Engineer: The target is a MIP18 family-like domain-containing protein from Acidobacteriota, with this sequence: MLTEERVWEALATVMDPEIPFSIVDLGLVYGVWVLPPDAVKVQVTLTVRGCPLIHRITDDIREAVSRHTGAKQVAVEVVWDPPWNPAMASPEVQKRMGWA

The binder is a nanobody, which starts as: QVQLQESGGGLVQPGGSLRLSCAASGFLFRYYLMSWVRQAPGKGLEVVSDIFGIGGLTYYADSVRGRFTISRDNAKNTLYLQMNSLKPEDTAVYYCAKQDRPTFGSPDGYRGPGTQVTVSS

Folding the sequences together gives this model.
Amino acid sequence: MLTEERVWEALATVMDPEIPFSIVDLGLVYGVWVLPPDAVKVQVTLTVRGCPLIHRITDDIREAVSRHTGAKQVAVEVVWDPPWNPAMASPEVQKRMGWA
Amino acid sequence: QVQLQESGGGLVQPGGSLRLSCAASGFLFRYYLMSWVRQAPGKGLEVVSDIFGIGGLTYYADSVRGRFTISRDNAKNTLYLQMNSLKPEDTAVYYCAKQDRPTFGSPDGYRGPGTQVTVSS
């Protein structure tokens, strides 16, 4: 079933390749739009601009959302404004990384 | 359907305090940047404060920094604004807003109907 909640659940399984936390816990997911009947748009950022693993992350997002929700089209947009910073991550991530 | 309902406004003397609340429903509150936006009589919209959903990073307009505190309770889907040391220039309708993008200082979000705050002797 394609719902916003199911999309966020899927995104919570996608790990940053360099920091051992999900992209949700890191605060990297900037937007989620469910476009009935079967499309999703996800807007994400990365911890550094120019990350060579951009395609791996976007592919992981696409696969996770498609598998978890059955969405037929998943558009992933990488954005850089506002720039990510560690204060966007969950309190648990900030504590474990020594950012707080 | 996104629903936002502000409360806690009223008449208060200069130097006083008020706490605004905003009850949210119809969206996954914890993931969205939420804002307090105000409109003083005859003026445009001013973003007072923003707070991120996940990390809780905050922004304050210079006019309120040090006097106002934004907070949220994601378990209760509620946004708050603690307003201390109120001044007559704080008189405005205060709106709770859901932002579709995590951009500080944007007045463009989905707003509730607002709550009136009047600071007068």

Where is the site?

Analyst: It spans the target's helices, including E4, W8, V24 and M88, strand residues such as Y30 and W33, and loop residues such as P82 and S90. Numbering runs sequentially along each chain, without an antibody scheme. All structures and outcomes here are predictions, untested by experiment.

Engineer: What does Y31→D do in the binder's CDR1?

Analyst: It underperforms the starting design in silico. The tyrosine rests against target W8 and V24, while the aspartate candidate has no reliable pose. A short, charged side chain is probably a poor partner for that nonpolar pair.

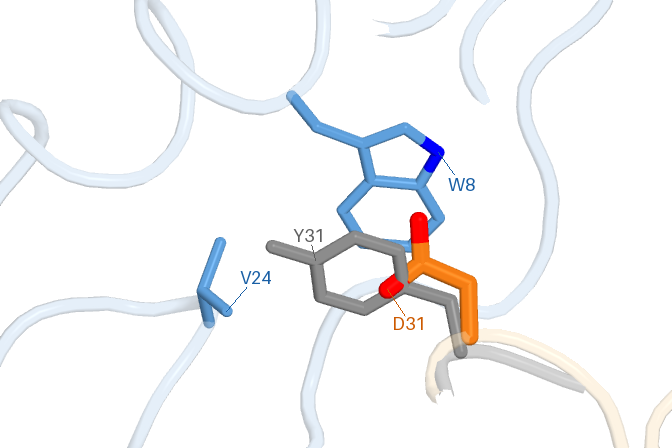
Y31→D overlaid on the earlier pose, with the old side chain gray, the new one orange, and target W8 and V24 blue. Throughout, dashed lines are the polar contacts of just the one model drawn; the discussion ignores those that don't recur across predictions.

Engineer: And Y32→E, next door?

Analyst: That swap is predicted to be damaging. The tyrosine touches target E4 and hydrogen-bonds to it, but with glutamate the binder cannot be placed confidently. Repulsion between the two acids is a plausible cause.

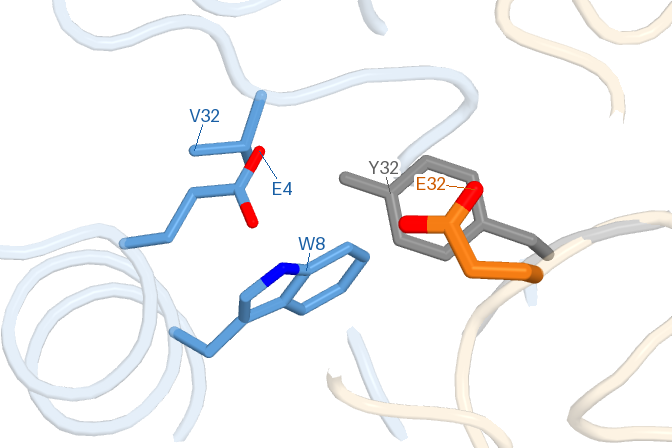
Y32→E beside target E4, W8 and V32.

Engineer: How does G55→V fare in CDR2?

Analyst: In silico, it underperforms. The glycine's backbone hydrogen-bonds to the backbone of target M88, and with valine the docking becomes uncertain. Glycine allows close approach and unusual backbone angles, either of which a branched side chain could obstruct.

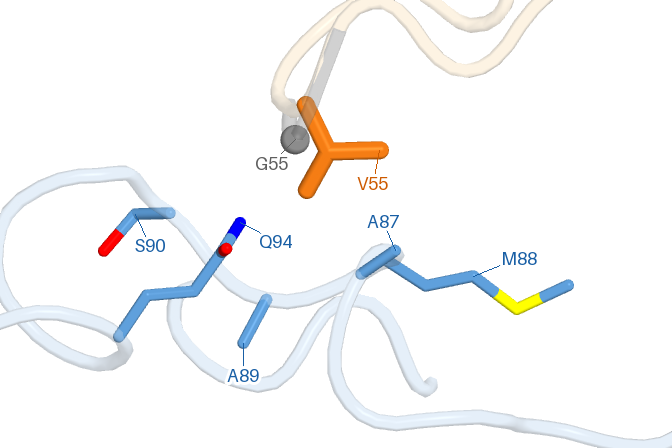
G55→V near target A87, M88, A89 and S90.

Engineer: What about L28→D in CDR1?

Analyst: The prediction is that it is damaging. Leucine lies against target E4, E5 and W8, whereas aspartate yields no dependable arrangement. It would bring a negative charge close to two glutamates, which likely counts against it.

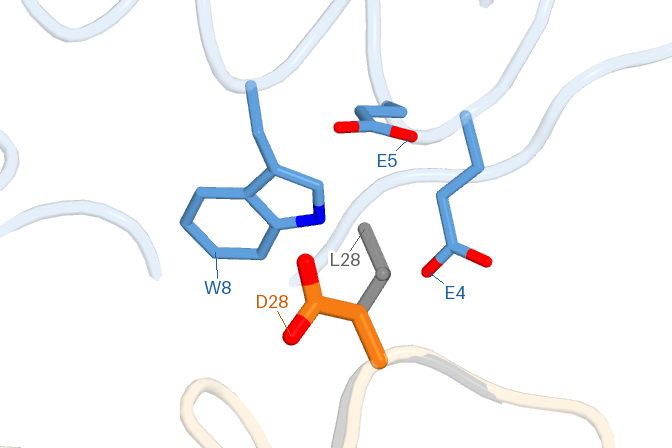
L28→D overlaid on the earlier pose, with target E4, E5 and W8.

Engineer: Suppose the binder takes G55→L.

Analyst: This candidate underperforms in silico, leaving the starting design as the running best. Where glycine makes its backbone bond to target M88, leucine gives no trustworthy pose. It branches farther from the backbone than valine does, so the trouble seems to go beyond one side chain's shape.

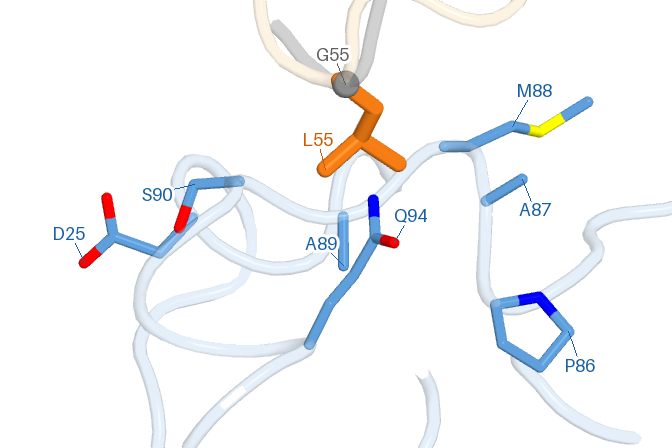
G55→L overlaid on the earlier pose, near target D25, M88 and S90.

Engineer: What happens with P102→Y in CDR3?

Analyst: It outperforms the starting design in silico and becomes the running best. Proline sits against target Y30 and P82. Tyrosine keeps the Y30 contact and adds a backbone-to-backbone hydrogen bond with it, though the P82 contact goes and binder L28 no longer leans on target E4. Proline has no amide hydrogen to donate, so replacing it may be what lets this loop pair with the target's strand.

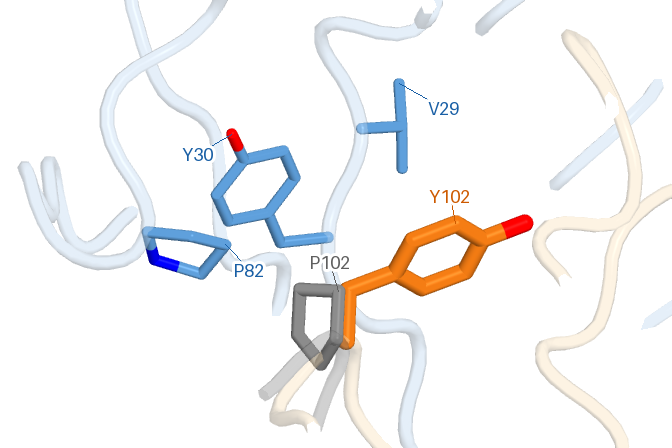
P102→Y with target V29, Y30 and P82.

Engineer: With that tyrosine carried forward, what does Y31→I do?

Analyst: It is predicted to be severely damaging. The binder's ring at 31 meets target W8 and V24, and isoleucine leaves the complex without a convincing pose. Being hydrophobic is apparently insufficient here, and a flat ring's shape or reach may matter.

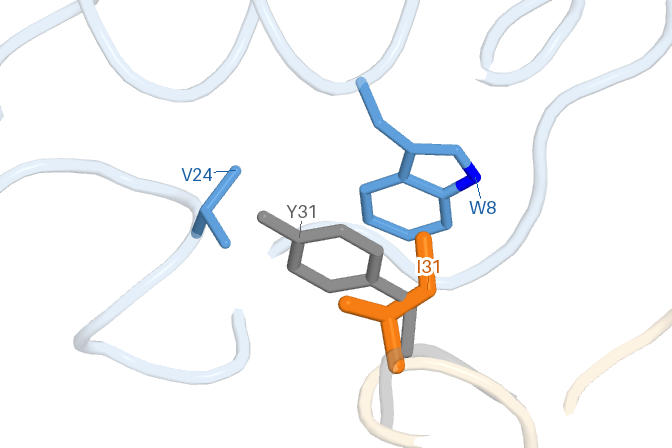
Y31→I overlaid on the earlier pose, with target W8 and V24.

Engineer: How about I54→T in CDR2?

Analyst: It underperforms by a wide margin in silico. Isoleucine nestles against target A89 and S90, but the threonine candidate cannot be positioned reliably. Threonine keeps the branching while being smaller and more polar, which suggests that nonpolar bulk is useful against this loop.

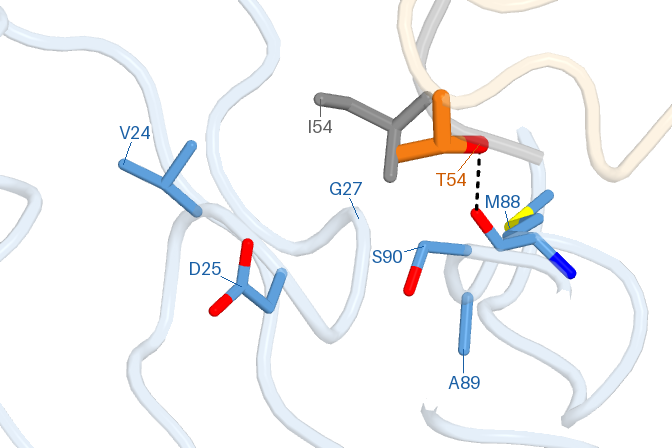
I54→T among target D25, G27, A89 and S90.

Engineer: And I54→P at the same position?

Analyst: Proline is predicted to be very damaging. No credible pose replaces the one in which isoleucine meets target A89 and S90. Although nonpolar, proline reaches less far and restricts the backbone, so it may both lose packing and distort CDR2.

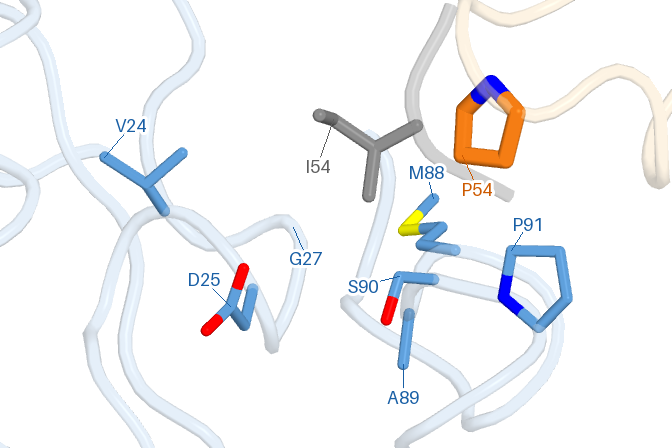
I54→P among target G27, A89, S90 and P91.

Engineer: What comes of Y31→F in the binder?

Analyst: It underperforms the running best in silico. Phenylalanine contacts target W8 and V24 just as tyrosine does, so the contacts do not explain the drop. The ring seems enough to preserve a pose, unlike aspartate or isoleucine, while the hydroxyl apparently contributes something more.

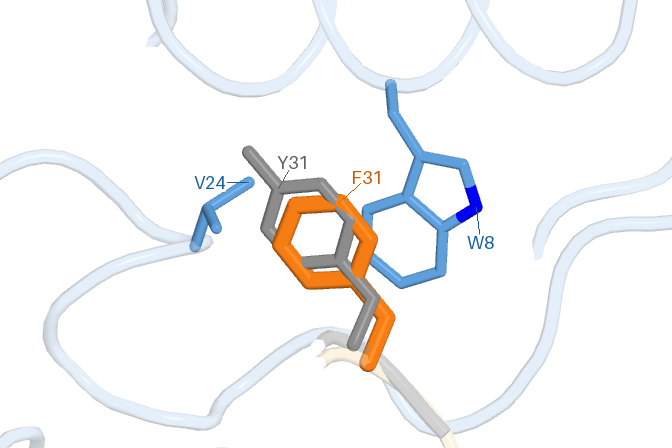
Y31→F beside target W8 and V24.

Engineer: What does the charge reversal D100→K do in CDR3?

Analyst: It is predicted to be advantageous, and it joins Y102 in the running best. Both aspartate and lysine only graze target Y30, G31 and W33, but the neighbouring binder residue R101 gains a hydrogen bond to the backbone of target D81. The benefit may therefore be indirect, through the loop's conformation or a better charge match with an acidic target.

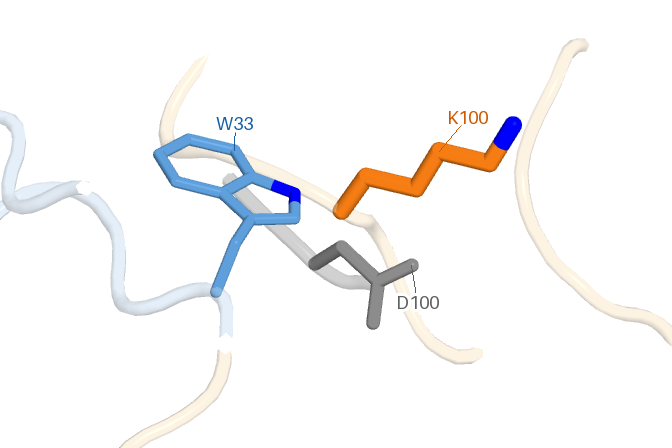
D100→K near target W33.

Engineer: How does F52→R turn out in CDR2?

Analyst: In silico it underperforms heavily. Phenylalanine presses on target M88, and with arginine the binder's placement is unresolved. Methionine's flexible, nonpolar side chain suits an aromatic ring, whereas burying a charged group there is probably costly.

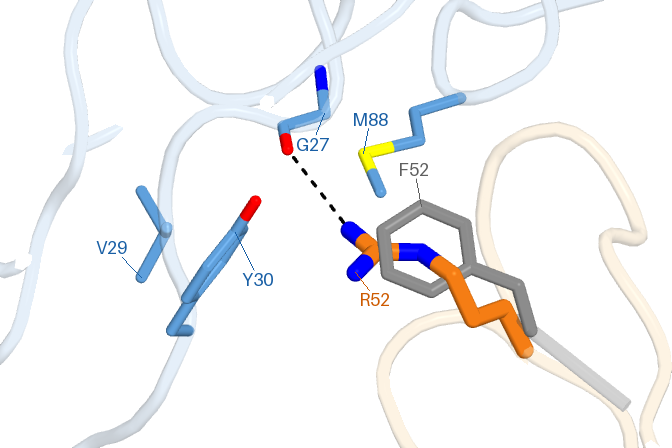
F52→R with target G27, V29, Y30 and M88.

Engineer: And R101→L in CDR3?

Analyst: That is predicted to be highly damaging. Arginine lies along target W33 and hydrogen-bonds to target Q43 and the backbone of D81. Leucine makes no lasting contact, and binder Y102 also loses its backbone bond to target Y30. Arginine's length and polar tip appear to help hold this stretch of CDR3 in place.

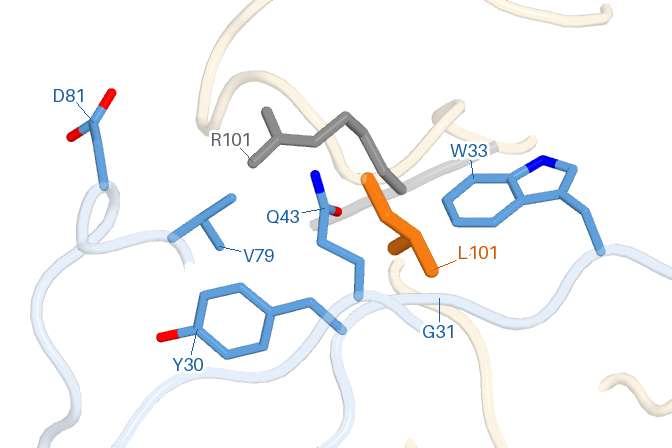
R101→L with target Y30, W33, Q43 and D81.

Engineer: What about L28→P in CDR1?

Analyst: It is predicted to be tolerated, about level with the running best, which keeps its leucine. Leucine touches target E5 and W8, and proline retains only E5. Meanwhile binder K98 gains a salt bridge to target E4, so the loss and gain may offset each other.

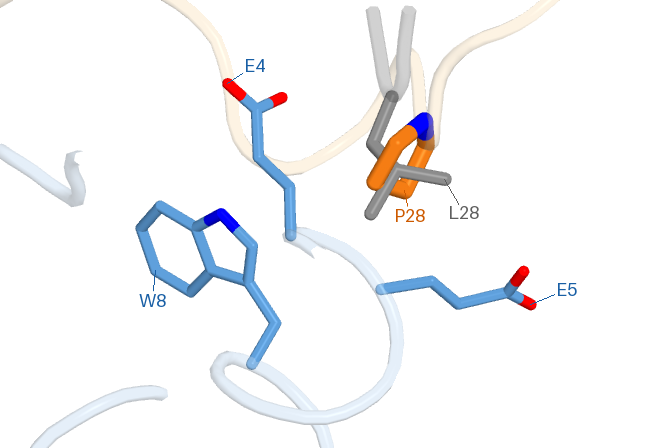
L28→P beside target E4, E5 and W8.

Engineer: What does Y102→V do in CDR3?

Analyst: It outperforms the running best by a large margin in silico and takes its place. Valine keeps both the backbone bond and the packing with target Y30, and it recovers the contact with target P82, although binder R101 loses its bond to target D81. Valine plausibly combines a compact fit like proline's with a free backbone amide like tyrosine's.

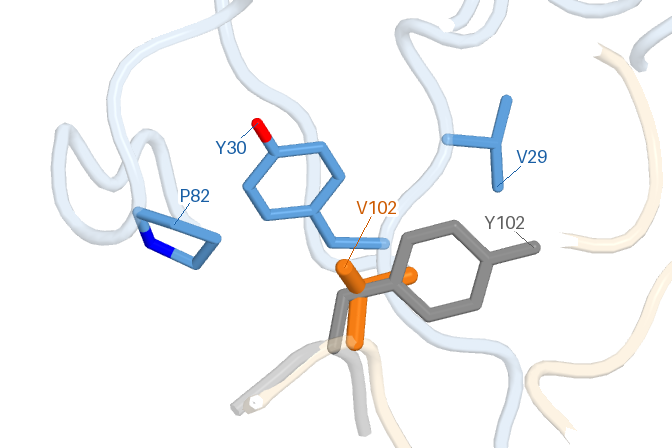
Y102→V with target V29, Y30 and P82.

Engineer: How does G55→E fare in CDR2?

Analyst: This swap is predicted to be strongly damaging. Glycine bonds to the backbone of target M88, while glutamate produces no well-defined complex. Since nonpolar valine and leucine also fall short, the likeliest need is for glycine's small size or flexibility.

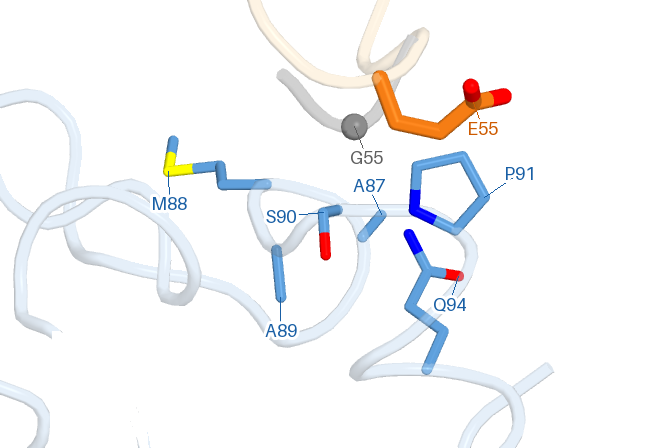
G55→E near target M88, S90, P91 and Q94.

Engineer: Which candidate is best overall?

Analyst: The one carrying D100→K and P102→V. It far outperforms the starting design in silico, with a confidently predicted interface. Its sequence is: QVQLQESGGGLVQPGGSLRLSCAASGFLFRYYLMSWVRQAPGKGLEVVSDIFGIGGLTYYADSVRGRFTISRDNAKNTLYLQMNSLKPEDTAVYYCAKQKRVTFGSPDGYRGPGTQVTVSS

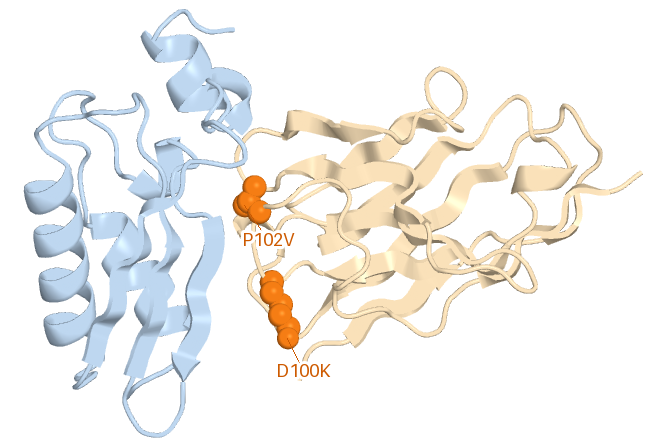
The whole final complex, with the target pale blue, the binder pale orange, and the changed side chains K100 and V102 as orange spheres.

Engineer: So what does this target want from a binder?

Analyst: In CDR1, the predictions favor tyrosine at 31 against target W8 and V24, and tyrosine at 32, which in the final design hydrogen-bonds to target E4 and W8. Position 28 accepts leucine or proline. In CDR2, they favor nonpolar F52 and I54 against the target's stretch from M88 to S90, with glycine at 55 making the backbone bond. Binder L57 and F104 also touch target M88, though no swap tests them.

In CDR3, they favor lysine over aspartate at 100, arginine at 101 against target W33, and a compact nonpolar residue at 102 that reaches target P82 while its backbone bonds to target Y30. They argue against acids at binder positions 28, 31 and 32, arginine at 52, threonine or proline at 54, added bulk at 55, and leucine at 101.